# A nanobody against 3-hydroxyacyl-ACP dehydratase

The target is 3-hydroxyacyl-ACP dehydratase from Campylobacterota: MTNILTDGLYEIISLDKEAVELQLSDASHPVFKAHFENNPLLPGFLQLDIIAEILDKEVEAIINTKFMKPILPGMCIKYLLSKTKRGQRVQIFDRESNTVSDMRISWQDR

The starting nanobody, numbered sequentially along its chain, is: EVQLVESGGGLVQPGGSLRLSCAASGVTDPIIGMGWFRQAPGKGREFVATHRFVLADERTNYADSVKGRFTISRDNAGNSVYLQMNSLRAEDTAVYYCLFRAIRLRRNGETYDYWGQGTQVTVSS

All structures and binding effects described here are computed with a model, and none is measured.

## CDR3 and the target strand

Step 1 makes the binder replacements E58→S + R106→S + R107→K. E58, in CDR2, has no lasting contact. In CDR3, R106 forms a salt bridge with target E11, and both arginines hydrogen-bond to target I12, backbone to backbone. With these changes, predicted affinity falls. The variant has no reliable pose, so its contacts are unknown. Serine cannot keep the salt bridge, but the cause could equally lie with another replacement.

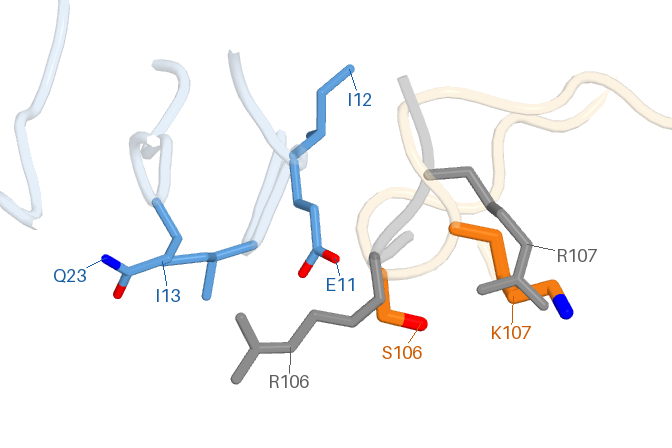
R106→S + R107→K overlaid on the earlier pose near target E11 and I12, with old side chains gray, new ones orange and target residues blue. The close-ups each come from a single predicted structure, whose polar contacts are dashed; the text goes by what most predictions agree on, which may be fewer bonds.

Step 2 tries R104→S + L105→V in CDR3. R104 makes no regular contact, while L105 rests against target I13 and S14. Introduced into the binder, the pair gives a compromised predicted affinity. The model cannot place the variant with confidence; valine may be too short to cover the strand as leucine does.

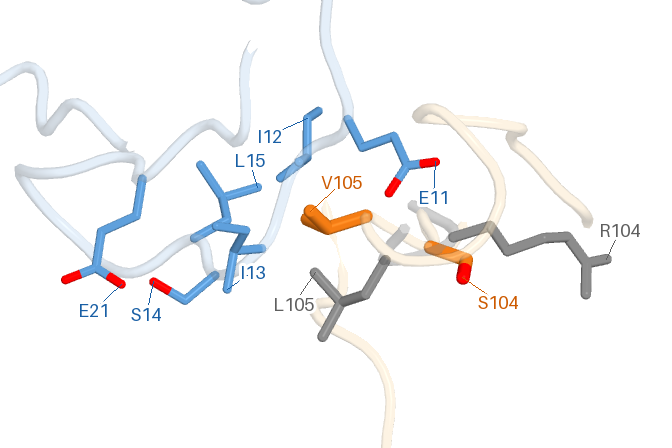
R104→S + L105→V overlaid on the earlier pose, beside target I13 and S14.

Step 3 is D57→R + L105→W. Binder D57, in CDR2, lies against target K57 and forms a salt bridge with it, and L105 covers target I13 and S14. The combination makes for a worse binder in the prediction, with no dependable pose. Arginine would bring positive charge toward a lysine, and tryptophan may be too bulky for the strand.

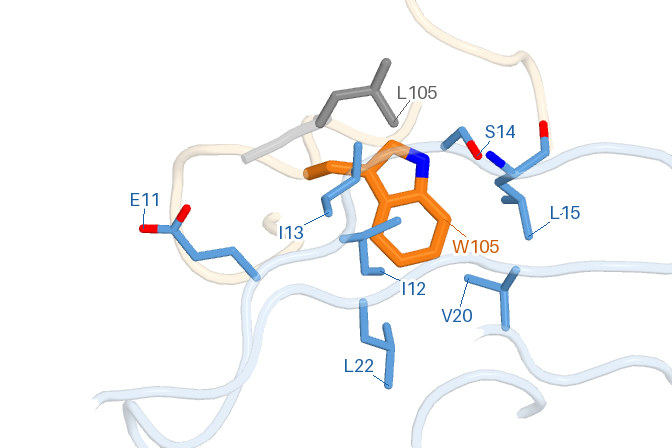
L105→W overlaid on the earlier pose, near target I12, I13 and S14.

## CDR2 and the flanking contacts

Step 4 combines L55→F + D57→Y + L105→S. Binder L55 nestles among target L15, E18, A19, V20, L55 and L81, a largely nonpolar pocket. D57 pairs with target K57, and L105 lies on the strand. The model suggests that the set impairs binding, and its placement is uncertain. A ring in the pocket, a lost charge and reduced strand coverage are all possible causes.

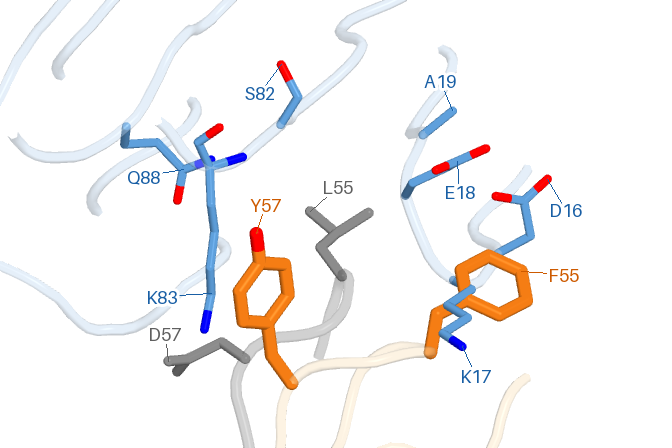
L55→F + D57→Y overlaid on the earlier pose, near target K17, E18 and A19.

Step 5 introduces P30→M + N108→Y. P30, in CDR1, touches target L15, while N108, in CDR3, only grazes target T2, T6, D7, G8 and Y10. The double replacement reduces predicted affinity. No trustworthy complex emerges. Methionine may loosen a loop that proline stiffens, or tyrosine may crowd the target's N-terminal segment.

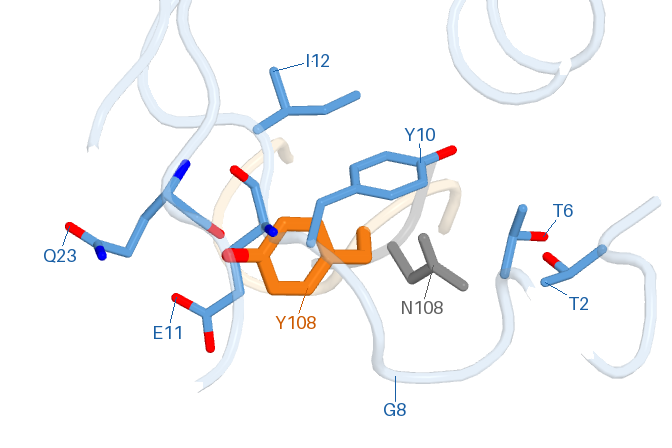
N108→Y overlaid on the earlier pose, near target T6, G8 and Y10.

Step 6 concerns M34→V + V54→I + G109→P. Binder M34, in CDR1, has no persistent contact, V54 in CDR2 leans on target L55, and G109 in CDR3 brushes target I12. The computed verdict is an impaired binder, without a settled pose. Proline restricts the backbone and may distort CDR3, although the other replacements could also contribute.

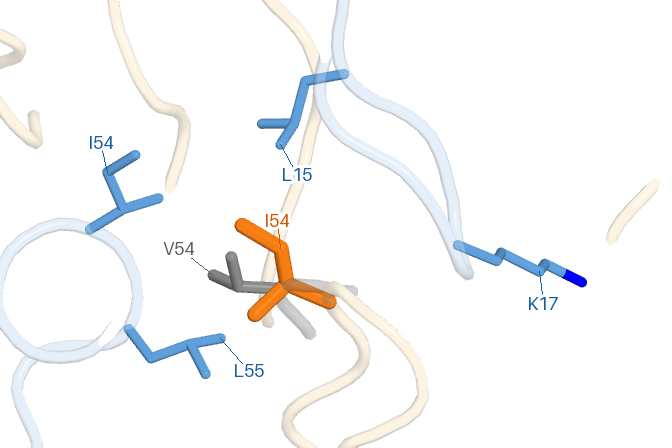
V54→I shown with target L15, K17, I54 and L55.

Step 7 makes I32→L + I103→L + R107→L. I32, in CDR1, just reaches target L15. In CDR3, I103 sits against target I12 and L15, and R107 bonds to the I12 backbone. So modified, the binder loses predicted affinity, and its position is unresolved. Leucine branches differently from isoleucine, which might spoil the fit, but removing the arginine could matter too.

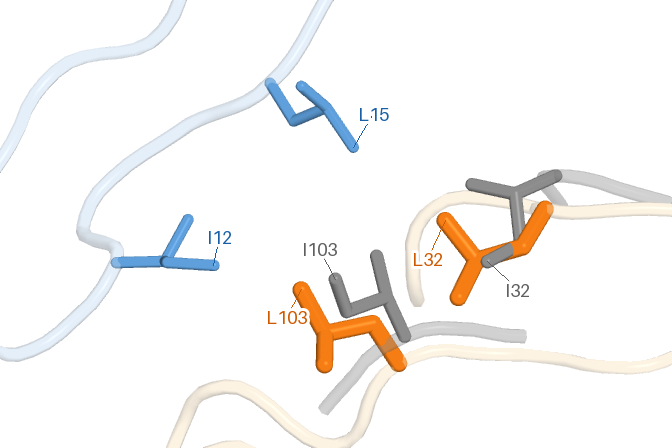
I32→L + I103→L overlaid on the earlier pose, beside target I12 and L15.

Step 8 tries I32→F + A56→L + E58→A. Binder I32 skims target L15, A56 in CDR2 shares a backbone hydrogen bond with target K17, and E58 has no regular partner. These replacements give a compromised affinity in the model, which finds no convincing pose. Leucine can make the same backbone bond as alanine, so the old contacts do not explain the loss.

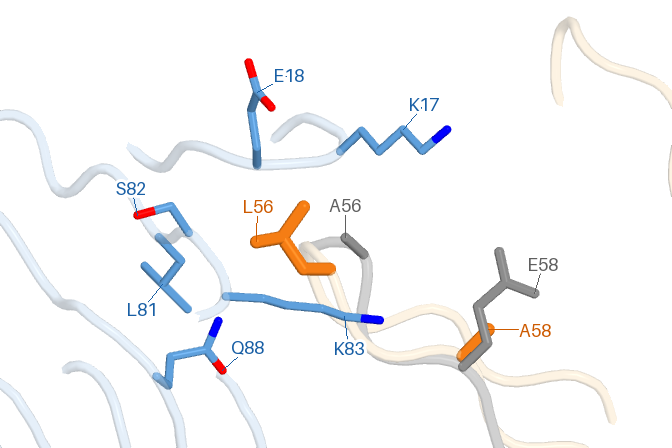
A56→L + E58→A shown with target K17, E18, L81 and K83.

## The pocket and the edges of the site

Step 9 is L55→V + L105→D. Binder L55 occupies the pocket lined by target L15, V20 and L81, and L105 covers target I13 and S14. The pair makes for a worse predicted binder, with an unreliable pose. Valine may underfill the pocket, while aspartate would put a charge against a partly nonpolar stretch of strand.

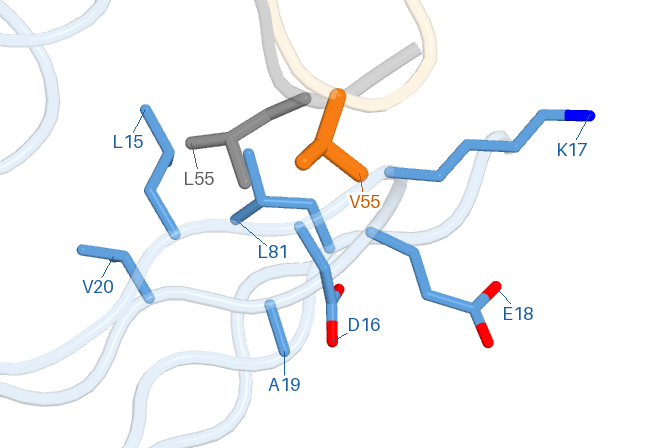
L55→V overlaid on the earlier pose, among target L15, A19, V20 and L81.

Step 10 pairs L55→G + R107→E, changing the pocket leucine and an arginine bonded to the backbone of target I12. By the model's estimate, this probably impairs binding. No firm arrangement is found. Glycine would leave the pocket empty, and glutamate may be unwelcome near acidic target E11.

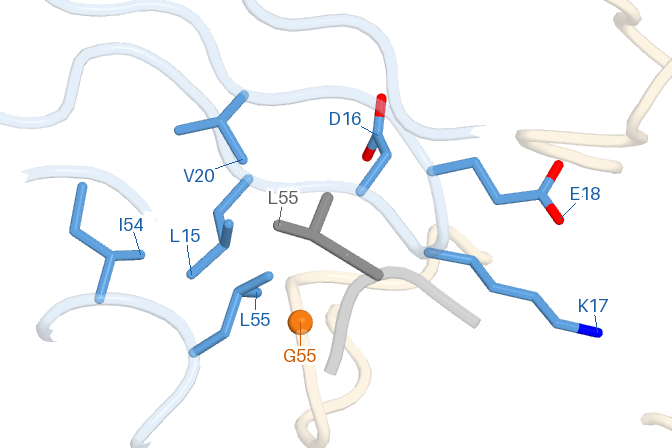
L55→G shown with target L15, V20, I54 and L55.

Step 11 introduces A56→N + N108→G. Binder A56 bonds to the backbone of target K17, and N108 lightly brushes the target's N-terminal segment. The replacements are roughly neutral for predicted affinity. N56 keeps the backbone bond and adds packing against K17, while G108 has no lasting contact. A small gain and loss may cancel, or neither may matter much. The starting sequence remains the best design so far.

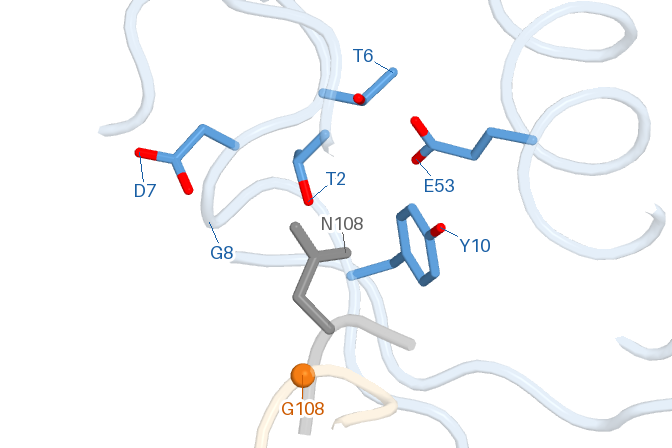
N108→G shown with target T2, T6, D7, G8 and Y10.

Step 12 concerns L55→Y + E58→Q. Binder L55 fills the pocket, whereas E58 has no steady partner. The predicted verdict is an impaired binder, and its placement is doubtful. Tyrosine may be too large and polar here. Smaller and larger residues at binder position 55 all appear in poorer variants, suggesting a fit specific to leucine, though none is tested alone.

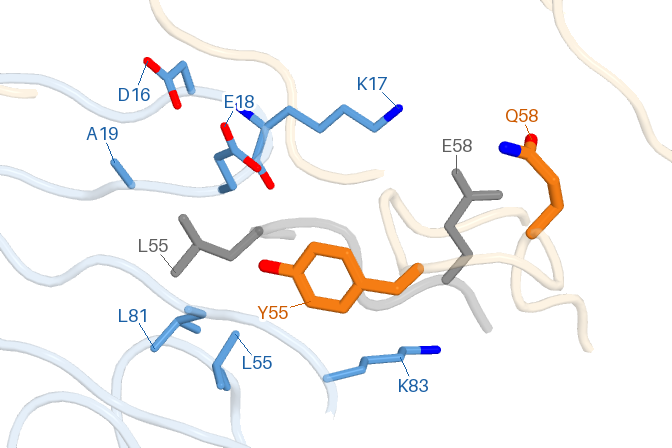
L55→Y + E58→Q overlaid on the earlier pose, near target E18, A19, L55 and L81.

## CDR3 between strand and helix

Step 13 makes R106→G + G109→L. Binder R106 has its salt bridge with target E11 and backbone bond with I12, while G109 only grazes I12. Through this pair, predicted affinity rises sharply, and the variant becomes the best design so far.

G106 keeps the backbone bond, and L109 now rests on E53 and I54 of the target helix. Binder N108 gains hydrogen bonds to the backbones of target G8 and Y10, while binder R59 loses its bond to the backbone of target L55. Leucine plausibly adds a nonpolar anchor, and glycine may let the loop settle, but their contributions cannot be separated. In this setting the E11 salt bridge appears dispensable.

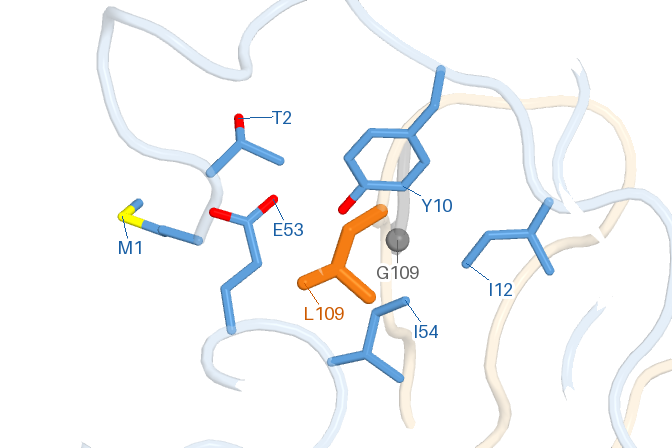
G109→L shown with target Y10, I12, E53 and I54.

Step 14 tries N108→P + L109→P on this new design. Binder N108 bonds to target G8 and Y10, and L109 lies against the helix. The prolines give a severely compromised predicted affinity, with no credible pose. Proline has no backbone NH to donate and cannot reach as far as leucine, so both sets of contacts are probably disrupted.

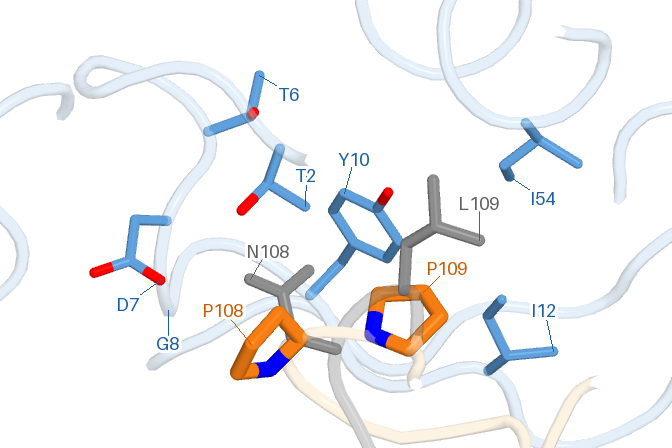
N108→P + L109→P overlaid on the earlier pose, near target G8, Y10 and I54.

## The periphery and the charged rim

Step 15 is A56→N + R101→K + A102→V. Binder A56 bonds to the backbone of target K17, while R101 and A102, in CDR3, have no sustained contact. The set makes for a better predicted binder and is carried forward. N56 again keeps the bond and lies against K17, and binder R59 gains a salt bridge with target D109. K101 and V102 make no steady contact but might help shape CDR3. Since A56→N also appears in a neutral variant, it cannot simply be given the credit.

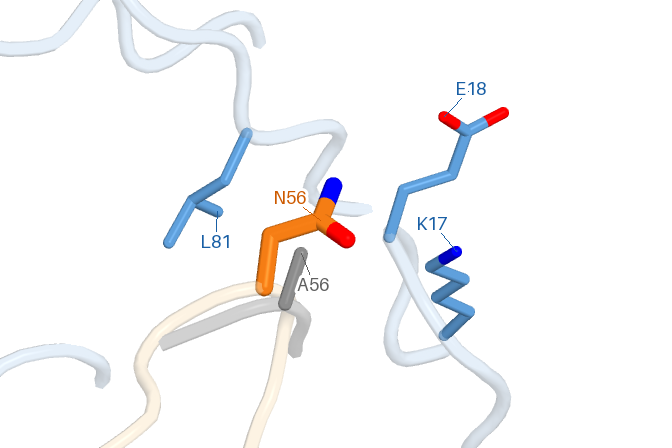
A56→N shown with target K17, E18 and L81.

Step 16 introduces F53→S + R104→I. Binder F53, in CDR2, has no regular contact, and R104 now just brushes target I12. The model indicates that the pair improves binding, and it joins the best design so far. Neither new residue holds a contact. Binder R59 regains its bond to the backbone of target L55 and is no longer close to the like-charged target K57, but loses the D109 salt bridge. The benefit is probably indirect, and the contacts do not settle its cause.

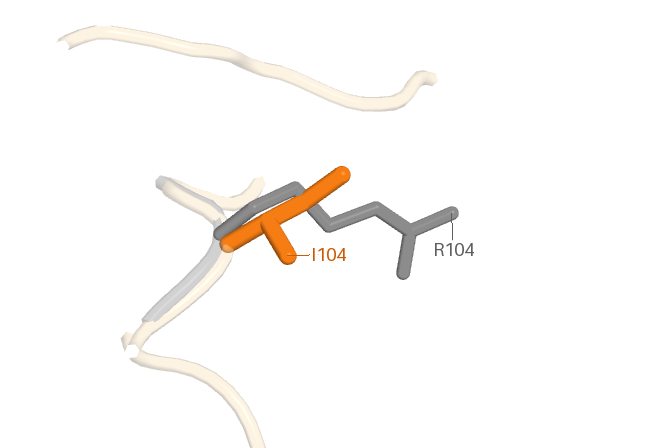
R104→I, with no target residue close enough to be drawn.

Step 17 pairs D57→A + I103→G. Binder D57 forms its salt bridge with target K57, and I103 covers target I12 and L15. The replacements greatly reduce predicted affinity, leaving no reliable pose, and are dropped. Alanine removes the charge and glycine the nonpolar cover, so either or both may be responsible.

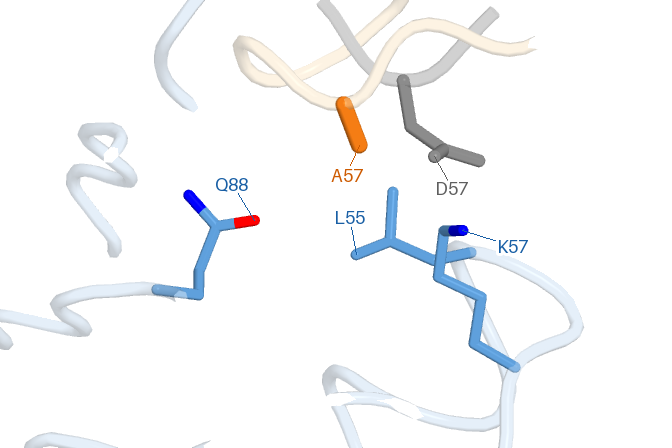
D57→A shown with target L55, K57 and Q88.

## What the target wants

The best design overall comes from step 16 and carries F53→S + A56→N + R101→K + A102→V + R104→I + R106→G + G109→L. It is predicted to bind far better than the start, with a confidently modelled interface.

Its sequence is: EVQLVESGGGLVQPGGSLRLSCAASGVTDPIIGMGWFRQAPGKGREFVATHRSVLNDERTNYADSVKGRFTISRDNAGNSVYLQMNSLRAEDTAVYYCLFKVIILGRNLETYDYWGQGTQVTVSS

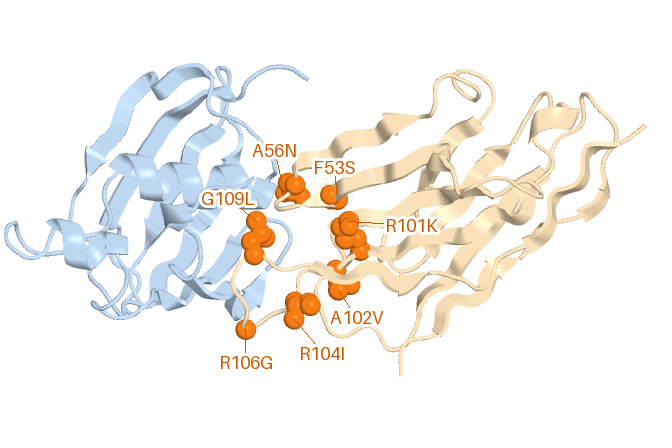
The whole final complex, with the target pale blue, the binder pale orange and side chains that differ from the start as orange spheres.

The predictions favor a binder that pairs with the target's backbone and covers the nearby nonpolar surface with aliphatic side chains. In CDR3, binder G106 and R107 bond to target I12, and N108 to target G8 and Y10. Binder I103 and L105 cover the strand from I12 to L15, assisted by P30 of CDR1, while L109 reaches the helix at I54.

In CDR2, they favor leucine at 55 for the pocket, V54 against target L55, and an acidic residue at 57 facing target K57. Binder N56 holds the backbone of target K17. Binder R52 and R59 bond to the target backbone from I54 to D56, and R59 also forms a salt bridge with D56, despite lying near target R110.

The predictions argue against resizing binder L55 or L105, stripping the side chain from I103, removing the charge of D57, or placing proline at 108 or 109. Every variant that replaces R107 also fares worse. Because the replacements are always tested in groups, these preferences remain inferences about the individual positions.